# Mutating a minibinder against an AbiEii/AbiGii family nucleotidyl transferase

A binder at this site had to accommodate aromatic and aliphatic side chains, charges of both signs and exposed loop backbone, all close together. The target was a nucleotidyl transferase of the AbiEii/AbiGii toxin family, and the binder was a helical miniprotein of 67 residues. All structures and binding outcomes described here were computed rather than measured.

Target sequence: MARQRTQPRFDPYGTLAALERERVTYIVIGAFARVIHGADEITRGIDLTPSTREENLRRLDLALEAINANRPDGREPSLQTTDFDAERVVEVSSDFGEVKIVPYPEGTRGYDDLRRAVTREPIGHGLRPSIASPGDLARMLSALGRERDIPKLLAMRRLIELDRGWTIER

Starting binder sequence: DEEEEELIKDLRELKKDALKDKKKSKKEVFEEVEKVASKYSPELANNLINFFLIFARKVNPELLEEL

The predicted pose of the binder on its target:
């Protein structure tokens, strides 16, 4: 039996390494960001909020090309020419799993909004990506307003309390 | 689904155990994670291992770059 069209294995390190090599300006959001902060979740993809400056979108297209990322219909992502008002989420499949490009996550004004509170988190393999804060992740979950996200929201709010605790603890 | 919910419980327990005994070697930590991961499909096993190691590196920085 041939191993024909296998689904890509989720490997966040492959995706993040390509983004770093092309010097893409981005923030990790969504489930993987929550996992990095300590949430007990699983995910099969990475959600990103990039800077939407033209040069950065060009770098992002190069990184996505390097990992063979394609839209569901097989086209290249072509983020440089995407109208993000019309296409709020660009989802692609790559050699390292799913990637969602979300320039303006619900409840936010995008990269310039989120960057104010990012942290750089060591995740191994020499990678220290910029991760949205627990507070901003909770804000995004709240703005989506989905009932299935309530446990995730509660978990993030608990992590926010732990962050504030270390600042106040003697 | 039920398998994913069980994986999340196992991940939570692995994290709790790692907080209790921070003297474990990198090899001991890896062996324990792989034992639990062996119950799952390759994709889920990889997710459990990677997500646990992200946690372990935060609470025990000596695990950075090694697992």
């Amino acid at each position: 039996m041939a191993r024909q069209r296998t689904q890509p294995r989720f490997d966040p390190y492959g995706t993040l390494a390509a983004l770093e090599r092309e010097r893409v300006t981005y923030i990790v959001i969504g489930a993987f960001a929550r996992v990095i902060h300590g949430a007990d979740e699983i995910t099969r993809g990475i959600d990103l909020t990039p800077s939407t400056r033209e040069e950065n979108l060009r770098r992002l297209d190069l990184a996505l090309e390097a990992i063979n990322a394609n839209r569901p219909d097989g086209r290249e992502p072509s983020l440089q020419t995407t109208d993000f008002d019309a296409e709020r989420v660009v989802e692609v499949s790559s050699d390292f799993g799913e990637v969602k490009i979300v320039p303006y996550p619900e409840g936010t004004r995008g990269y310039d909004d989120l960057r104010r509170a990012v942290t750089r988190e060591p995740i191994g393999h020499g990678l220290r990506p910029s991760i949205a804060s627990p507070g901003d992740l909770a804000r995004m979950l709240s703005a989506l307003g989905r009932e299935r996200d309530i446990p995730k929201l509660l978990a993030m709010r608990r992590l926010i309390e732990l962050d504030r605790g270390w600042t106040i603890e003697r | 689904d039920e398998e994913e919910e069980e994986l999340i419980k196992d991940l939570r327990e692995l994290k709790k155990d790692a907080l209790k005994d921070k003297k474990k070697s990198k090899k001991e930590v890896f062996e324990e994670v792989e034992k639990v991961a062996s119950k799952y499909s390759p994709e889920l096993a990889n997710n459990l291992i990677n997500f646990f190691l992200i946690f372990a590196r935060k609470v025990n920085p000596e695990l950075l770059e090694e697992l």

In the starting model, binder helix 1 lay along the target loop from Gly38 to Arg44. Helix 3 set Phe51 and Ile54 against hydrophobic target residues, while its Arg57 and Lys58 reached the target loop from Glu121 to Gly124. Each variant was made from, and compared with, the best design so far, termed the template.

## E13K

Variant E13K, modelled against the target, showed essentially no change in affinity. Neither glutamate nor lysine at this helix 1 position made steady contact with the target, which probably explains why the charge reversal was tolerated. Elsewhere, binder Asn46 and Lys58 lost their hydrogen bonds to the target backbone at no evident cost. The mutation was not kept.

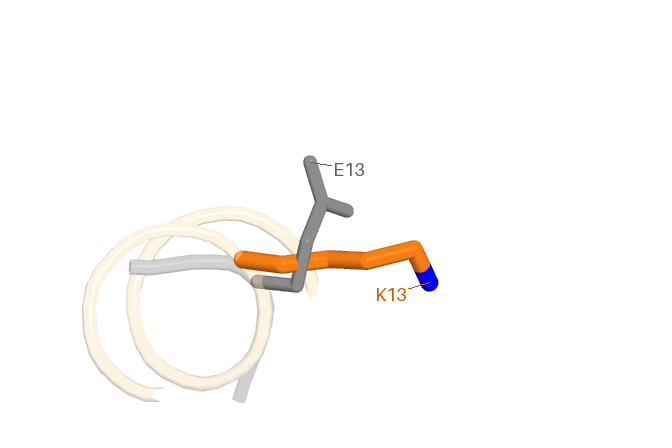
E13K, with the old side chain in gray and the new in orange; target residues, blue in close-ups, are too distant to be drawn here. Dashes in these pictures mark polar contacts in a single prediction; the text follows the consensus of the predictions, so the two can differ.

## K58M

K58M seemed to hurt predicted binding and was discarded. On helix 3, Lys58 had formed a salt bridge with target Glu121 and a hydrogen bond to the backbone of target Ile36. Methionine could do neither, and its nonpolar contact with Ile36 was apparently a poor substitute.

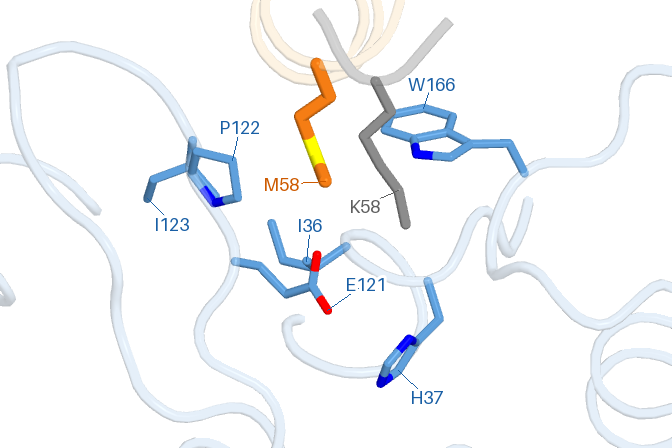
K58M, with target residues including Ile36, His37 and Glu121.

## R57M

With R57M, binding to the target dropped in the model, so the template was unchanged. Arg57 on helix 3 had hydrogen-bonded to target Tyr13 and the Ile123 backbone while resting against Ile123 and Gly124. Methionine lay against target Pro122 and Ile123 without those bonds, suggesting that arginine's polar tip mattered. Binder Phe51 also lost contact with target Thr43.

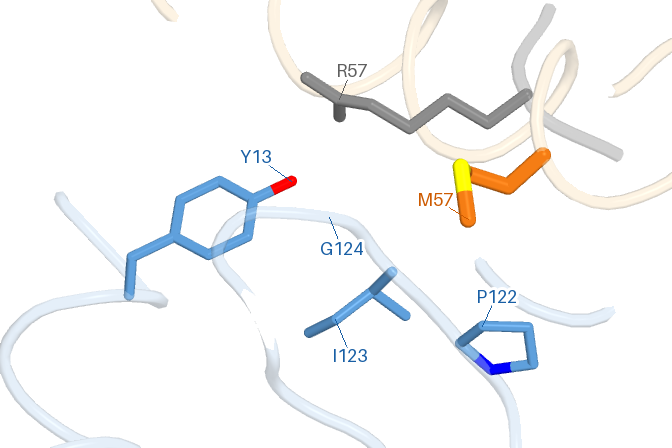
R57M, with target Tyr13, Pro122, Ile123 and Gly124.

## I8V

The I8V variant was about equal to the template in predicted binding and was not adopted. The smaller valine on helix 1 preserved isoleucine's contacts with target Asp40 and Ile42 and added Glu41, while binder Asn46 lost its hydrogen bond to the target Phe10 backbone. Either branched side chain appeared adequate against this loop.

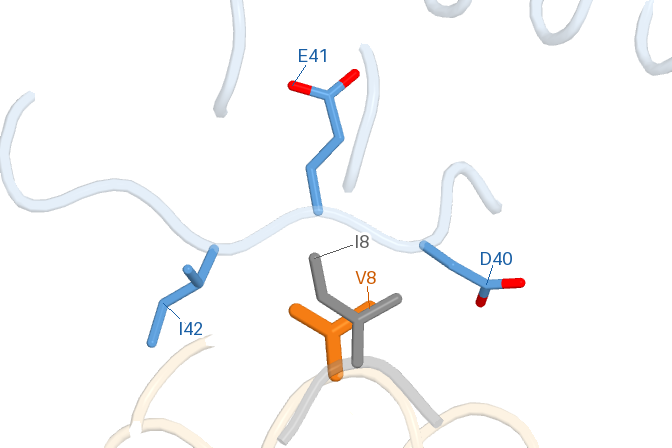
I8V, with target Asp40, Glu41 and Ile42.

## L11I

Variant L11I showed a loss in computed affinity and was set aside. Leu11 on helix 1 had only grazed target Asp40 and Glu41, and isoleucine grazed Asp40 alone. Binder Glu43 gained packing against target Arg44, and binder Asn47 gained a hydrogen bond to the target Thr43 backbone. These contacts did not explain the loss.

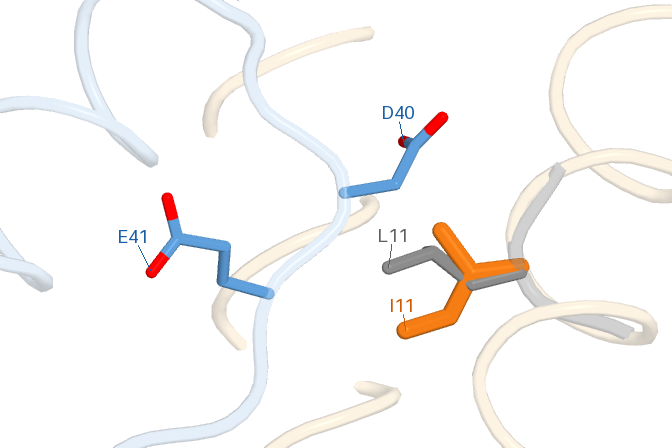
L11I, with target Asp40 and Glu41.

## R57Y

R57Y appeared to weaken modelled binding, and arginine was retained. Tyrosine rested on target Pro122 and Gly124 but did not reproduce the hydrogen bonds to Tyr13 and the Ile123 backbone. Binder Lys58 also lost its bond to the target Ile36 backbone. As with methionine, packing alone seemed unable to replace a long, flexible hydrogen-bond donor.

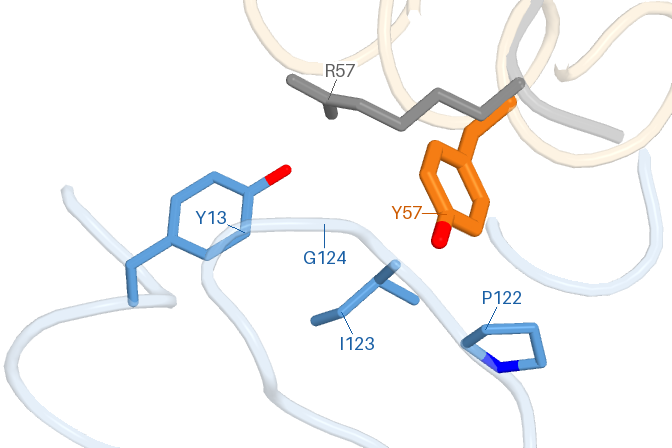
R57Y, with target Tyr13, Pro122, Ile123 and Gly124.

## L67D

With L67D, predicted binding rose, and this variant became the template. Neither leucine nor aspartate at the binder's C-terminus engaged the target steadily, and binder Arg57 lost its packing against target Ile123. The contacts therefore offered no explanation for the gain.

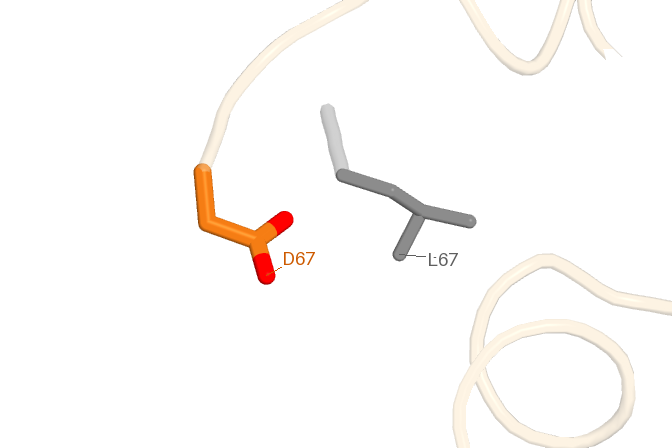
L67D, with the old binder laid onto the new pose and no target residue near enough to be drawn.

## E4K and L64N

The variant carrying E4K and L64N was predicted to bind much like the template, and neither mutation was kept. On helix 1, lysine lay against target Ile42 as Glu4 had. In the binder's tail, Leu64 had covered target Pro122, whereas asparagine only brushed Gly124. Binder Asn47 gained contact with target Ile42 and a hydrogen bond to the Thr43 backbone, so opposing effects may have cancelled.

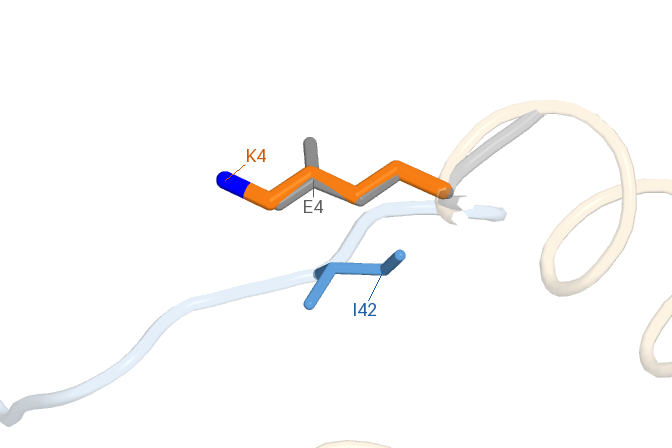
E4K, with target Ile42.

## N50H

Variant N50H, modelled against the target, lost affinity and was dropped. Asn50 on helix 3 had made only glancing contact with target Phe10, Pro12 and Tyr13, while histidine sat against Pro12 and Tyr13. Closer contact was thus not enough, perhaps because a rigid, polar ring suited this largely nonpolar surface poorly.

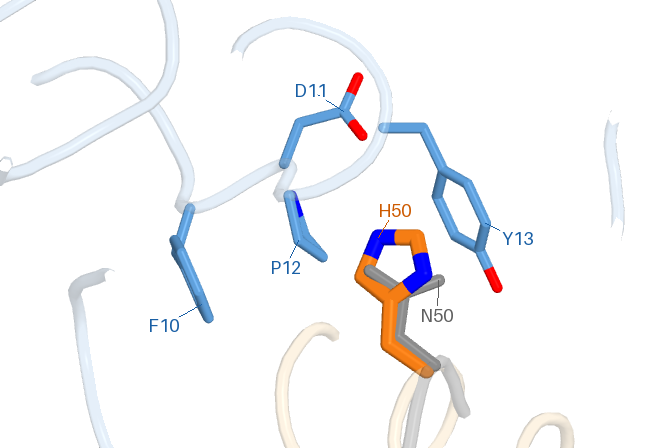
N50H, with target Phe10, Asp11, Pro12 and Tyr13.

## A18F and N50M

Together, A18F and N50M seemed to help predicted binding, and both entered the template. Position 18 on helix 1 had no lasting target contact before or after. Met50 settled against the rings of target Pro12 and Tyr13, which asparagine had scarcely reached. Elsewhere in the binder, Leu44 met target Ile42, Asn47 bonded to the target Thr43 backbone, and Arg57 lost its bond to the target Ile123 backbone. Hydrophobic packing by methionine was a plausible contributor, but the two mutations were not separated.

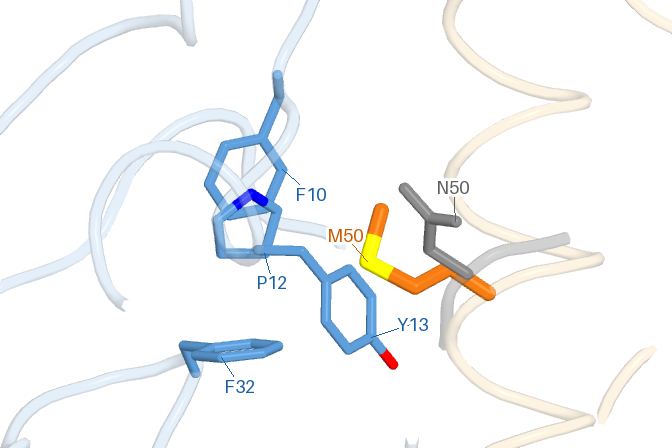
N50M, with target Phe10, Pro12, Tyr13 and Phe32.

## M50V

With M50V, binding fell sharply in the model, and methionine stayed. Valine kept the contact with target Pro12 but lost Tyr13, probably because it was too short to span both rings. Binder Leu44 also parted from target Ile42, and a regained hydrogen bond from binder Arg57 to Tyr13 did not compensate.

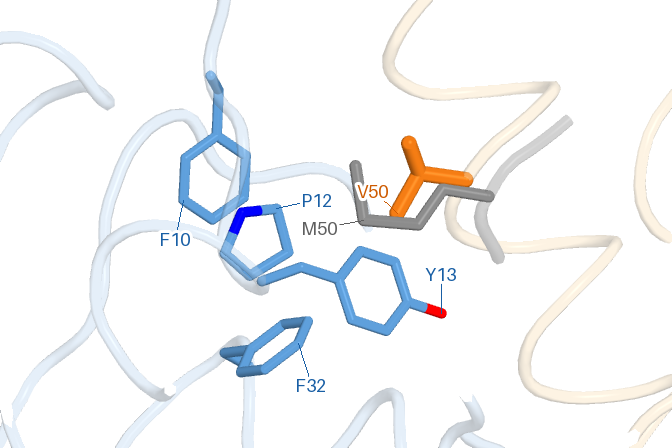
M50V, with target Phe10, Pro12, Tyr13 and Phe32.

## N46Q and F51M

The variant with N46Q and F51M, both on helix 3, differed little from the template in predicted binding and was not carried forward. Asn46 had contacted target Arg9 and bonded to the Phe10 backbone, whereas glutamine merely skimmed both. Phe51 had nestled among target Phe10, Phe32, Val35, Ile42 and Thr43, while methionine met only Val35 and Glu41. Binder Ile54 also lost target Ile123. New contacts from binder Ile8 and Leu11 to target Asp40, and from binder Met50 to target Phe32, may have offset these losses.

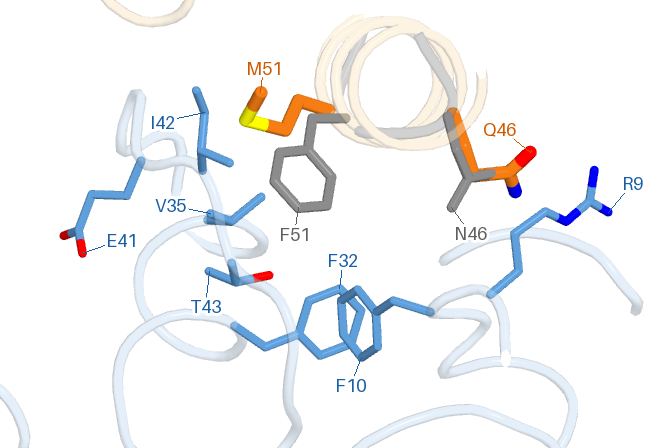
F51M and N46Q, with target residues including Arg9, Phe10, Phe32, Val35 and Glu41.

## M50Q

Variant M50Q showed a loss in predicted affinity and was rejected. Glutamine only skirted target residues Phe10 to Tyr13, where methionine had packed against Pro12 and Tyr13. Binder Ile8 and Leu44 lost target Ile42, although Ile8 gained Asp40. Because glutamine resembles methionine in length, the result suggested that nonpolar character mattered as well as reach.

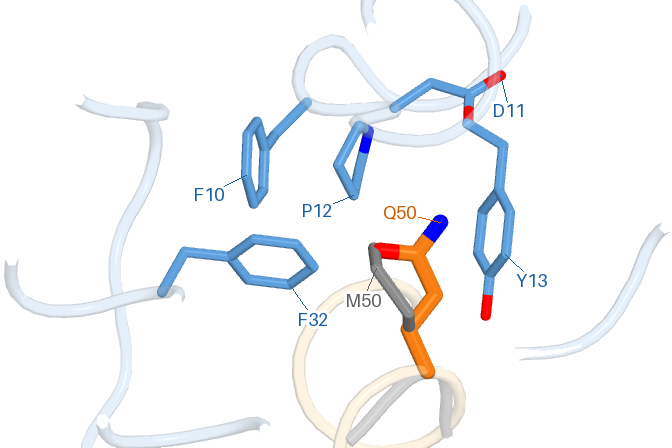
M50Q, with target Phe10, Asp11, Pro12, Tyr13 and Phe32.

## N47I

N47I appeared to strengthen modelled binding and was added to the template. On helix 3, it exchanged a hydrogen bond to the target Thr43 backbone for packing against target Ile42. Binder Leu44 lost its own contact with Ile42, and binder Asn46 its bond to the target Phe10 backbone. Covering Ile42 from this position may have been worth more than hydrogen bonds that water could also supply.

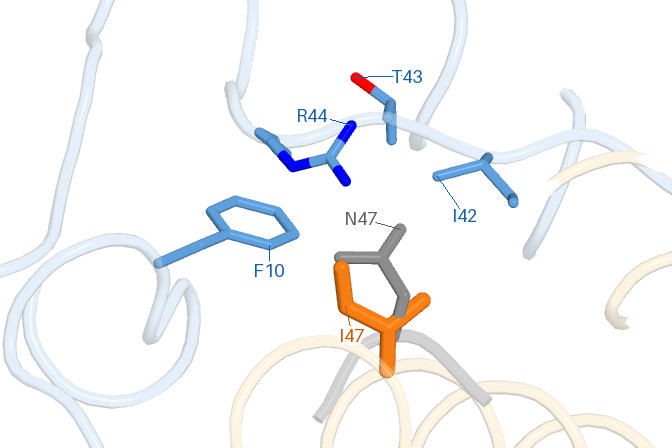
N47I, with target Phe10, Ile42, Thr43 and Arg44.

## V33A

With V33A, computed binding held steady, and the template was left as it was. Neither valine nor alanine at this helix 2 position had persistent contact with the target, consistent with the neutral result.

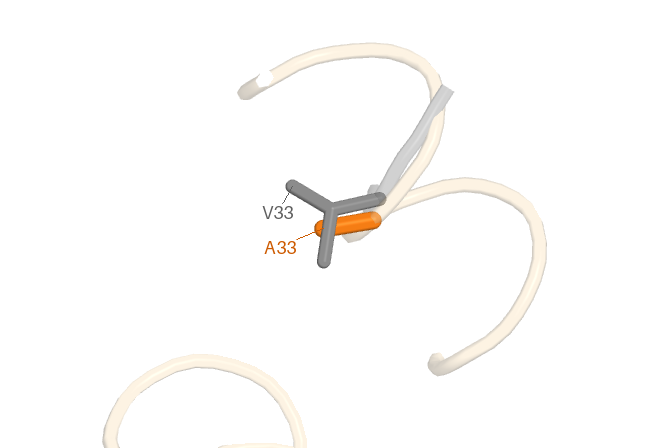
V33A, with no target residue near enough to be drawn.

## R12P and F51Y

The variant with R12P and F51Y was predicted to be a weaker binder than the template, and neither mutation was kept. Proline still touched target Asp40 but lacked arginine's salt bridge, and it may have distorted helix 1. Tyr51 kept target Phe32 and Val35 and hydrogen-bonded to the Thr43 backbone, but gave up packing against Phe10, Ile42 and Thr43. Either mutation, or both, could have caused the decline.

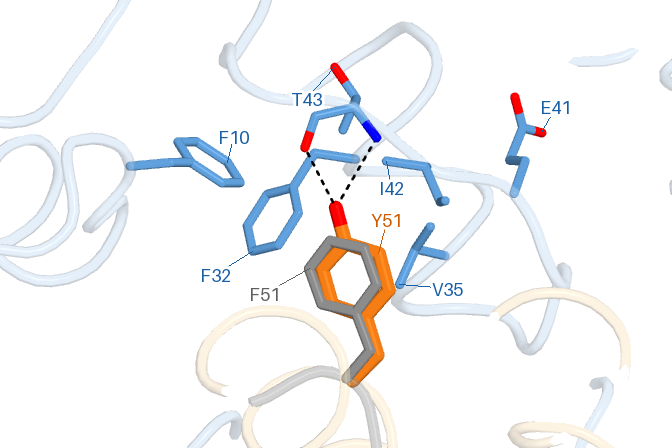
F51Y, with target Phe10, Phe32, Val35, Glu41, Ile42 and Thr43.

## The final design and the target's preferences

The best design combined A18F, N47I, N50M and L67D. Its predicted binding was far better than that of the starting design, and its interface was modelled with confidence.

Final binder sequence: DEEEEELIKDLRELKKDFLKDKKKSKKEVFEEVEKVASKYSPELANILIMFFLIFARKVNPELLEED

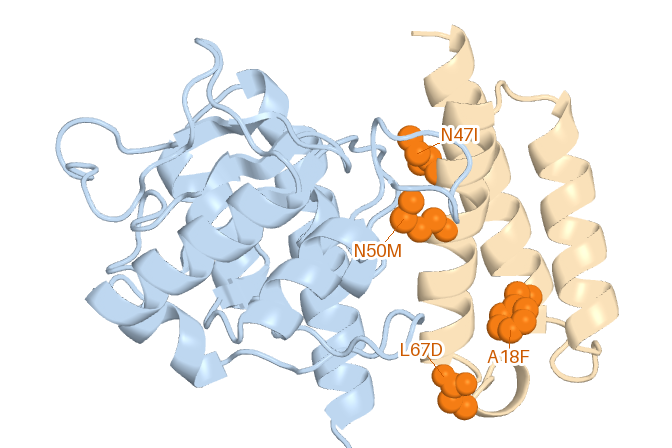
The whole final complex, with the target in pale blue, the binder in pale orange and the side chains that differ from the start as orange spheres.

The predictions favored a hydrophobic face on binder helix 3: Ile47 against target Ile42, Met50 across target Pro12 and Tyr13, and Phe51 and Ile54 on the patch around target Phe32, Val35 and Ile36. Position 50 did best with a long, flexible, nonpolar side chain. On helix 1, aliphatic residues at positions 7 and 8 also covered target Ile42, with valine tolerated at 8.

Charged residues bordered this face. Binder Glu4 and Glu43 paired with target Arg44, binder Arg12 and Lys15 with target Asp40, and binder Arg57 hydrogen-bonded to the target Ile123 backbone. Lysine was preferred to methionine at position 58, although it was not among the final contacts. Phe18 and Asp67 had no evident role at the interface.

The predictions argued against valine, histidine or glutamine at binder position 50, methionine or tyrosine at 57, isoleucine at 11, and the combination of Pro12 with Tyr51. Overall, they favored nonpolar side chains that reached the target's hydrophobic residues, with long charged side chains preserved where its loops offered a charge or backbone partner at the rim.